Student: How does a small helical binder grip a surface of mixed charge? This site on a bacterial TOBE domain protein scatters lysines and glutamates among aromatic rings and exposed backbone.

The target sequence is MISGSVTRQGIYADKKDICELYIDKDCSHYLPHEHGKKKIININIGTKTYEAGVHETKEGVVWISSVLYERNQKKVKARLVDALAAIGLRKGDPVKIKLNNDGIFSVVR

The starting minibinder, 63 residues long, is GDWYDALTLDEAYSNWLDAREEYEFKLARYAKSGSQRDRDFAEYERLNMEFARRVYERKKAAA

Tutor: It has to match that chemistry patch by patch. All structures and binding effects here come from prediction, and none from laboratory measurement. Each round makes a mutation in the parent, the best design so far.

Student: Take E22->Q, in the binder's first helix. The glutamate sits near the target's E20, another negative charge.

Tutor: Computed binding is essentially unchanged, so the parent stays. Glutamine hydrogen bonds to the target's Q9 and S66, but relieving that apparent repulsion seems to be worth little.

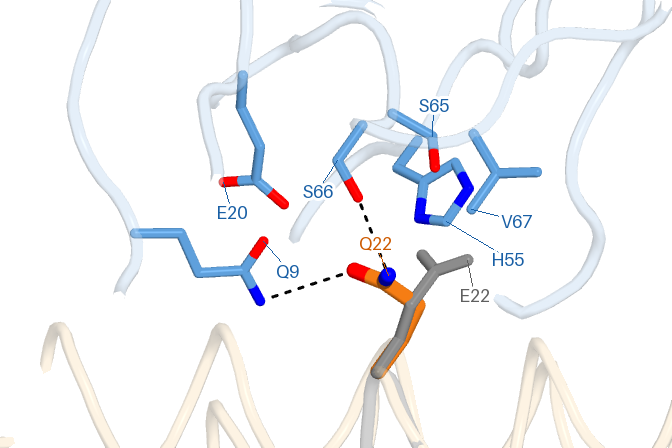
E22->Q near the target's Q9, E20 and S66, with the old side chain gray, the new one orange and target residues blue. Here and below, any dashes link polar atoms that lie close in one sampled model; the discussion ignores those that don't recur across predictions.

Student: What about N48->T in the second helix? The asparagine hydrogen bonds to the backbone of the target's K38.

Tutor: Computed binding goes down sharply, and N48 stays. Threonine only grazes the target's G36, K37 and K38. Its short, branched side chain probably cannot reach the backbone as the amide does.

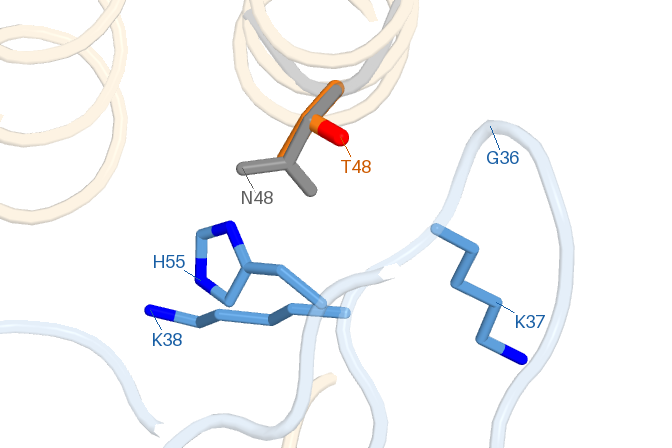
N48->T beside the target's G36, K37 and K38.

Student: In the same helix, Q36 just brushes the target's K58. What does Q36->V do?

Tutor: The predicted effect is neutral, leaving the parent in place. Valine makes no lasting contact with the target, and there was apparently little to lose.

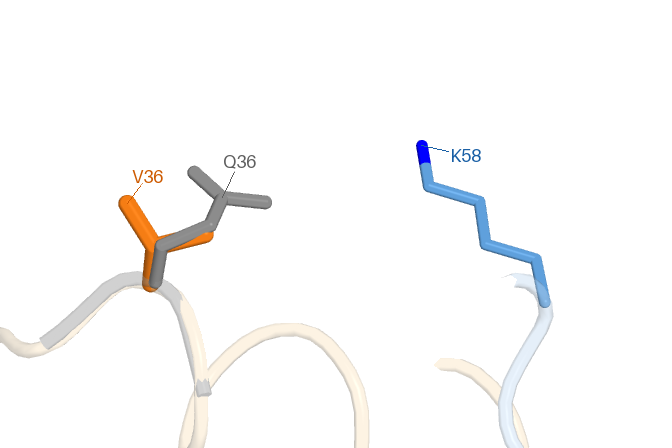
Q36->V with the target's K58.

Student: W3, in the binder's opening loop, rests against the target's K38, I40 and Y69 and hydrogen bonds to its E51. Suppose W3->Y?

Tutor: Computed binding holds about level, and W3 is retained. Tyrosine keeps only the packing against the target's I40, while the binder's N48 gains packing against K38 and some first-helix contacts with target lysines fade. A smaller aromatic ring may be enough here.

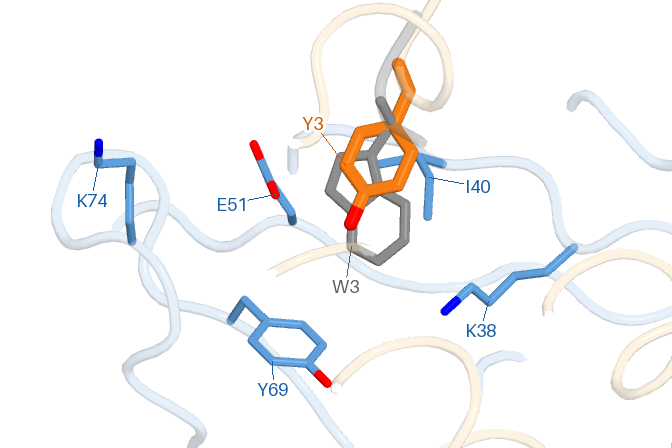
W3->Y among the target's K38, I40, E51 and Y69.

Student: F25, in the first helix, has no persistent contact with the target. How does F25->K fare?

Tutor: The predicted effect is strongly negative, so it is discarded. The variant cannot be placed on the target with confidence. Lost contacts don't explain this; perhaps the position needs a nonpolar side chain to support the helices or to lie near the target.

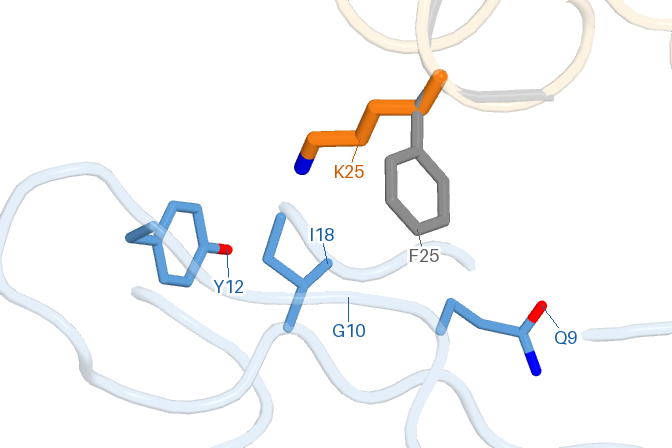
F25->K, laid onto the parent's pose, near the target's Q9, G10, Y12 and I18.

Student: And S14->N? That first-helix serine hydrogen bonds to the target's K77.

Tutor: There is no real change in computed binding, and the parent stands. Asparagine loses steady touch with the target, so the serine's bond looks dispensable, possibly because the binder's D18 also holds K77 in a salt bridge.

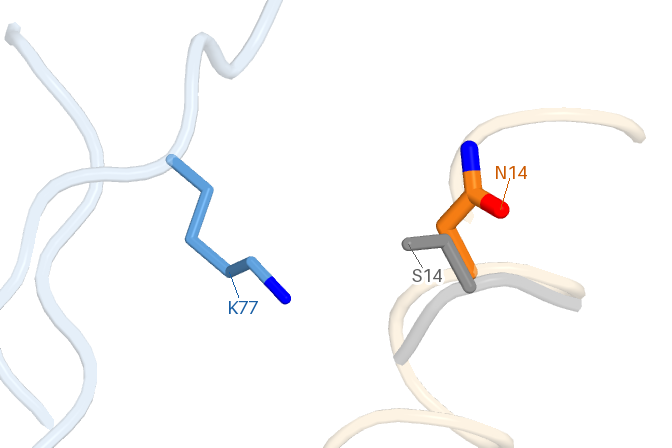
S14->N with the target's K77.

Student: F41, in the second helix, nestles against the target's Y22, T57, V61 and W63. What happens with F41->Y?

Tutor: Computed binding stays about the same, as does the parent. Tyrosine meets the same residues. The ring presumably does the work on this largely hydrophobic patch, and the added hydroxyl finds no partner.

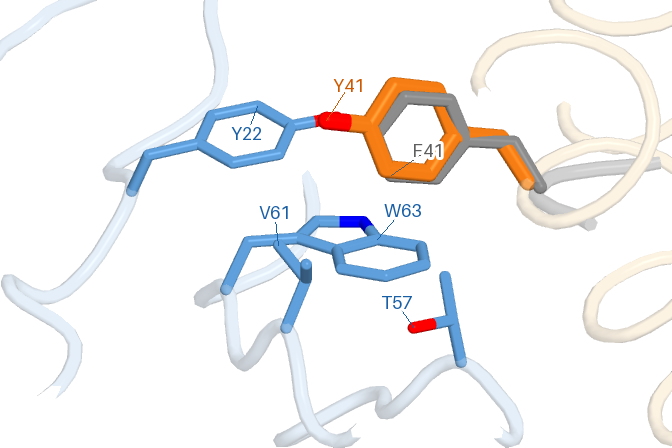
F41->Y against the target's Y22, T57, V61 and W63.

Student: Back in the loop, Y4 lies against the target's K37 and hydrogen bonds to the backbone of K38. What about Y4->L?

Tutor: The predicted effect is negative, and Y4 stays. Leucine makes no stable contact, and a new salt bridge from the binder's D2 to the target's K37 doesn't compensate. Tyrosine likely suits this spot because its ring covers the lysine's hydrocarbon stem while its hydroxyl can reach the backbone.

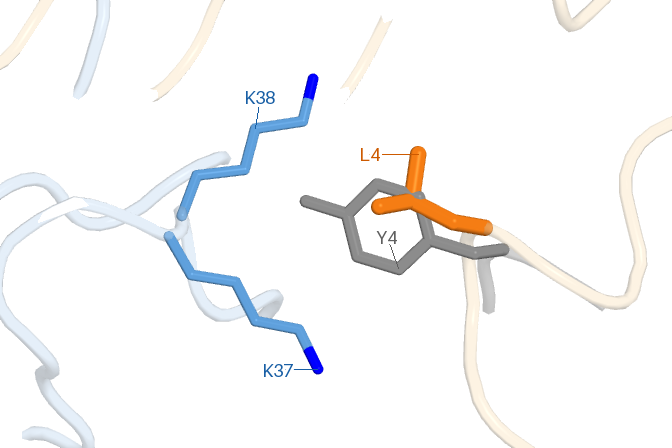
Y4->L beside the target's K37 and K38.

Student: Y44, in the second helix, touches the target's H35, G36, K37, H55, E56 and W63, and hydrogen bonds to the K38 backbone. What does Y44->V do?

Tutor: Computed binding hardly moves, so the parent is kept. Valine packs against the target's H35, E56, T57 and W63, with no hydrogen bond. Despite its broad footprint, the large ring seems unnecessary.

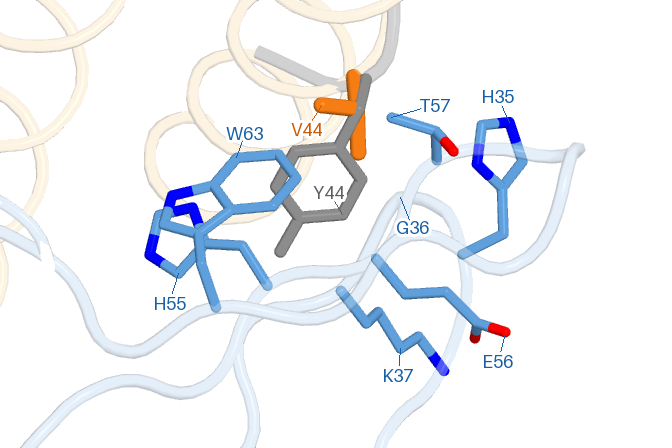
Y44->V among the target's H35, E56, T57 and W63.

Student: And Y44->D, replacing that same ring and its backbone bond with a carboxylate?

Tutor: Computed binding goes up, and this becomes the parent. Aspartate hydrogen bonds to the target's H35 and the backbone of G36, and packs against H35, E56 and W63. The binder's W3 and L7 also gain contact with the target's K74, but they do so with valine too. The new hydrogen bonds are therefore the likelier cause.

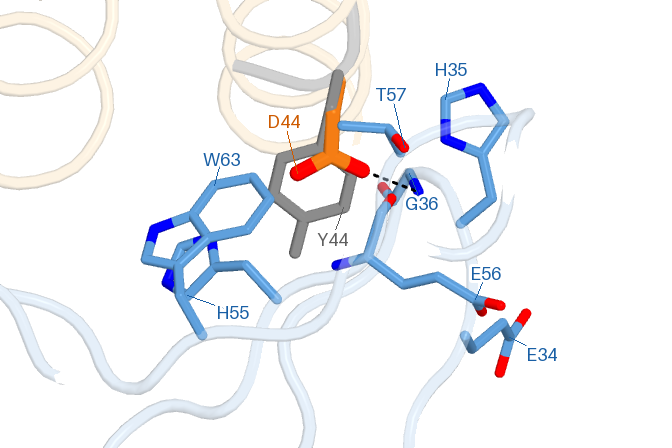
Y44->D among the target's H35, G36, E56 and W63.

Student: Nearby, the binder's D40 leans on the target's T57, close to the like-charged E59. How about D40->N?

Tutor: The predicted effect is negligible, and D40 remains. Asparagine keeps the T57 contact and hydrogen bonds to E59, while the binder's W3 and L7 lose the target's K74. These changes may offset each other, or repulsion from that target loop may simply be weak.

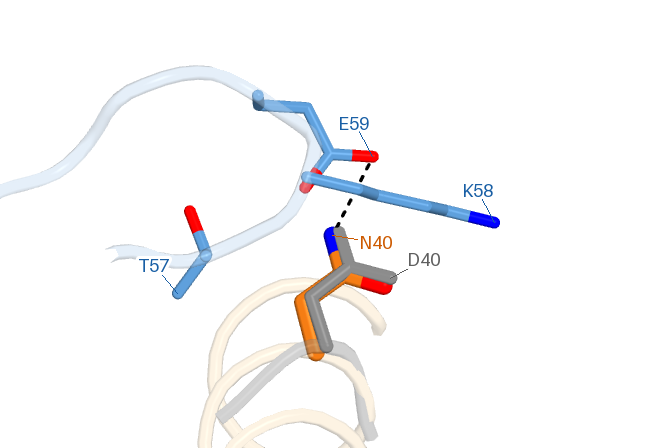
D40->N beside the target's T57, K58 and E59.

Student: R37, also in the second helix, only skims the target's Y22 and V61. What comes of R37->Y?

Tutor: Computed binding is much as before, so the parent doesn't change. Tyrosine skims the same residues, suggesting that this position is too peripheral for a ring to settle onto them.

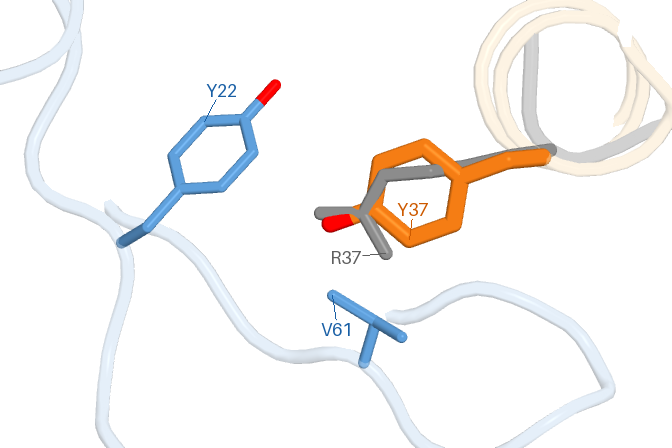
R37->Y near the target's Y22 and V61.

Student: What about Y4->E? The binder's tyrosine still covers the target's K37 and bonds to the K38 backbone.

Tutor: Computed binding goes down a long way, and the mutation is dropped. Glutamate makes only faint contact with the target's K38 and forms no salt bridge. As with leucine, both the packing and the backbone bond vanish, and opposite charge apparently replaces neither.

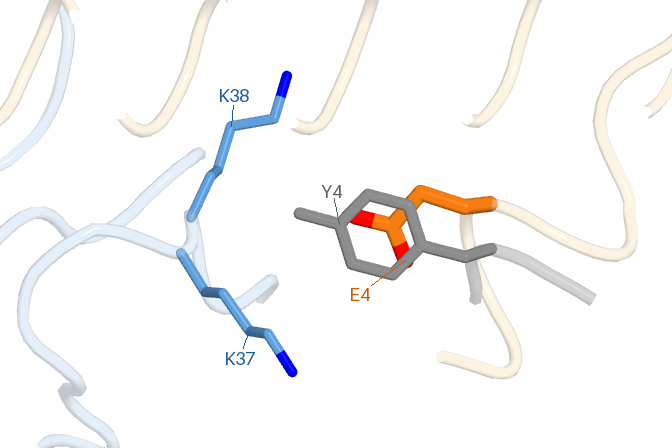
Y4->E beside the target's K37 and K38.

Student: In the present parent, the binder's F25 touches the target's I18. What does F25->V do?

Tutor: The predicted effect is positive, and V25 is carried forward. Valine packs against the target's Q9 instead, and the binder's E22 is no longer close to the target's E20. Given the lysine result, a compact nonpolar side chain may fit best here, though the contacts don't settle why.

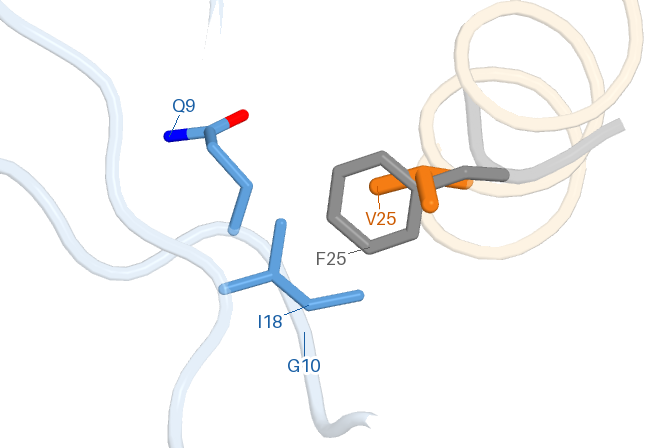
F25->V near the target's Q9, G10 and I18.

Student: The binder's W3 now contacts the target's K38, I40, Y69 and K74, and still bonds to E51. What happens with W3->N?

Tutor: Computed binding goes down steeply, so W3 stays. No reliable bound arrangement emerges. Since tyrosine is tolerated without the E51 bond, the position probably depends on a broad ring against the target, which a small amide cannot supply.

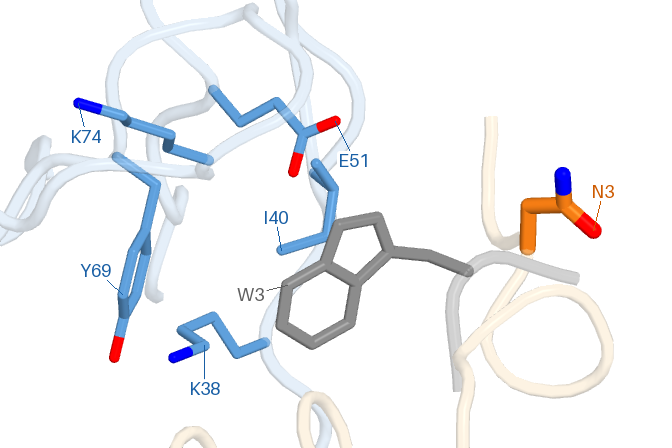
W3->N with the target's K38, I40, E51, Y69 and K74.

Student: E45, in the second helix, hydrogen bonds to the target's H55, touches W63 and sits near the negative E20. How does E45->L fare?

Tutor: Computed binding goes up, giving a new parent. Leucine packs against the target's H55 and W63. The binder's E22 now hydrogen bonds to H55 and S65, although it is near the target's E20 again. A hydrophobic side chain likely suits those rings better than a partly buried charge, while H55 still gets a polar partner.

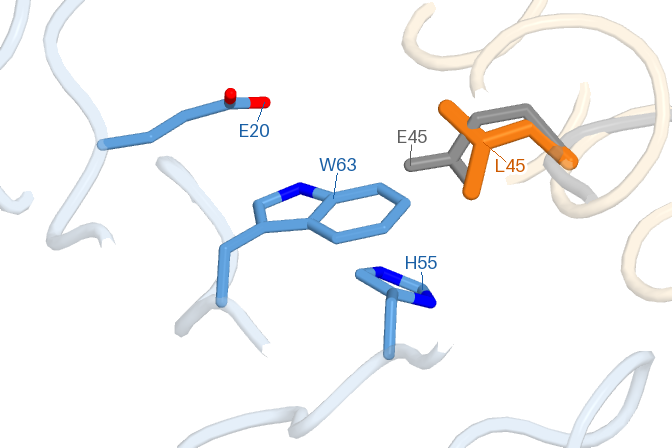
E45->L beside the target's E20, H55 and W63.

Student: Early in the first helix, D10 has only slight contact with the target's K75. What about D10->P?

Tutor: The predicted effect is neutral, and the parent holds. Proline has no steady target contact. It often disrupts helices, but is probably tolerated this near the start of one.

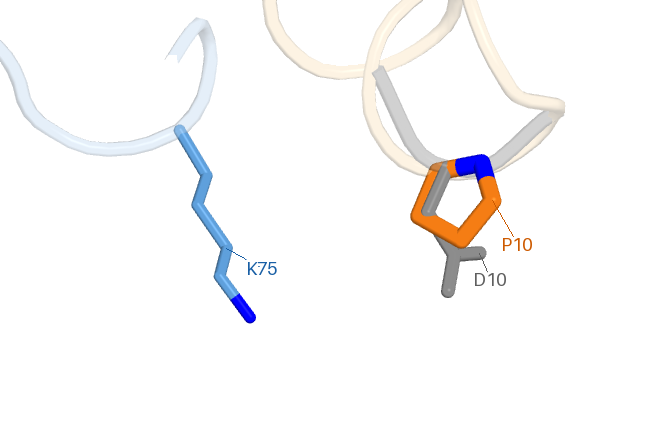
D10->P with the target's K75.

Student: The binder's D44 hydrogen bonds to the target's H35 and the G36 backbone, and packs against H35, E56, T57 and W63. Suppose D44->E?

Tutor: Computed binding is about even, so D44 is kept. Glutamate preserves those contacts, adding packing against the target's H55 and a bond to the E56 backbone. The shared carboxylate seems to matter more than the extra reach.

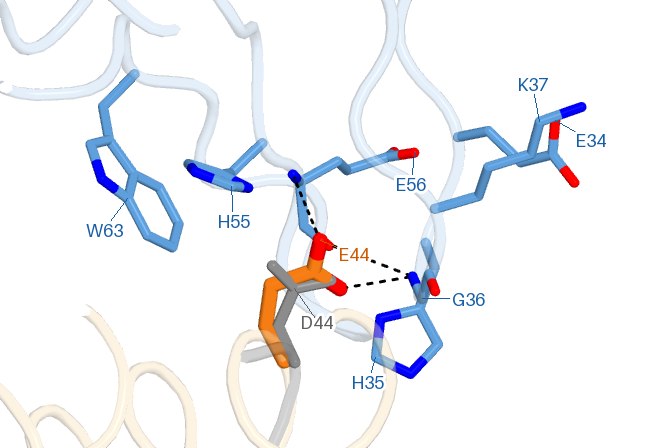
D44->E among the target's H35, G36, H55, E56 and W63.

Student: K26, in the first helix, forms a salt bridge with the target's E20, hydrogen bonds to its Q9 and Y22, and touches W63. What does K26->V do?

Tutor: The predicted effect is negative, and K26 stays. Valine has no lasting target contact, and the binder's E22 loses its bond to the target's H55. Lysine's length and charge probably tie this polar cluster together, countering the neighbouring acids.

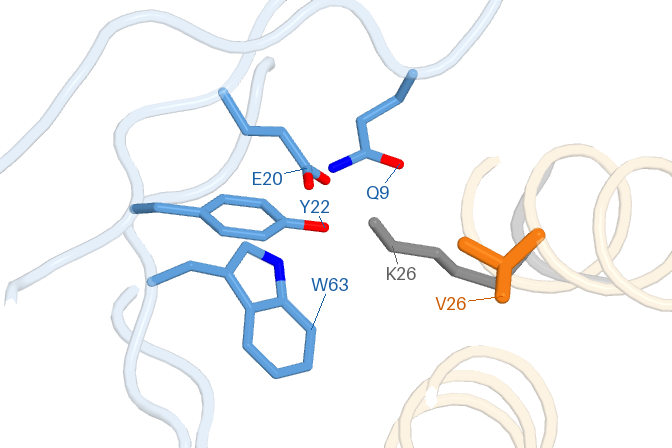
K26->V near the target's Q9, E20, Y22 and W63.

Student: Which design comes out best overall?

Tutor: The one carrying Y44->D, F25->V and E45->L. Its computed binding is far above that of the starting design, and its interface is predicted with confidence.

Its sequence is GDWYDALTLDEAYSNWLDAREEYEVKLARYAKSGSQRDRDFAEDLRLNMEFARRVYERKKAAA

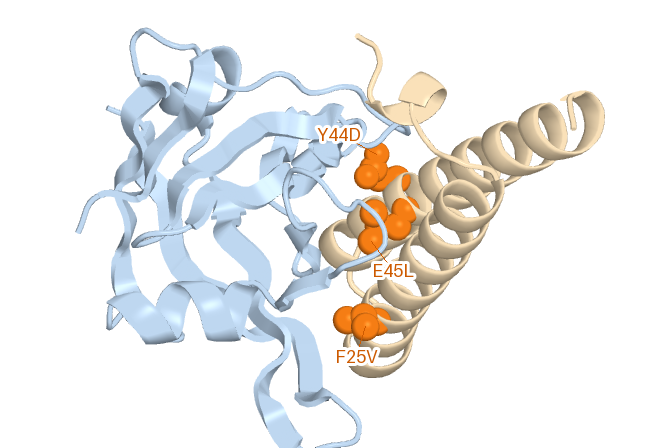
The final complex, with the target pale blue, the binder pale orange and side chains that differ from the start as orange spheres.

Student: So what does this target want from a binder?

Tutor: The predictions favor aromatic rings in the binder's opening loop: tryptophan or tyrosine at position 3, against the target's I40, and tyrosine at 4, along its K37 and K38. In the first helix, they favor a compact nonpolar residue at 25 and lysine at 26, paired with the target's E20.

In the second helix, they favor a carboxylate at 44 for the target's H35 and G36, leucine at 45 against its H55 and W63, and asparagine at 48 for its K38 backbone. Either phenylalanine or tyrosine serves at 41, on the patch around the target's W63. Binder positions 10, 14, 22, 36, 37 and 40 tolerate the substitutions tried, with no predicted gain.

The predictions argue against losing the rings at 3 and 4, putting lysine at 25, or shortening the side chains at 26 and 48. Nearby charge alone is a poor guide on this surface, where modelled binding seems to depend on side chains with the shape and reach to meet their partners.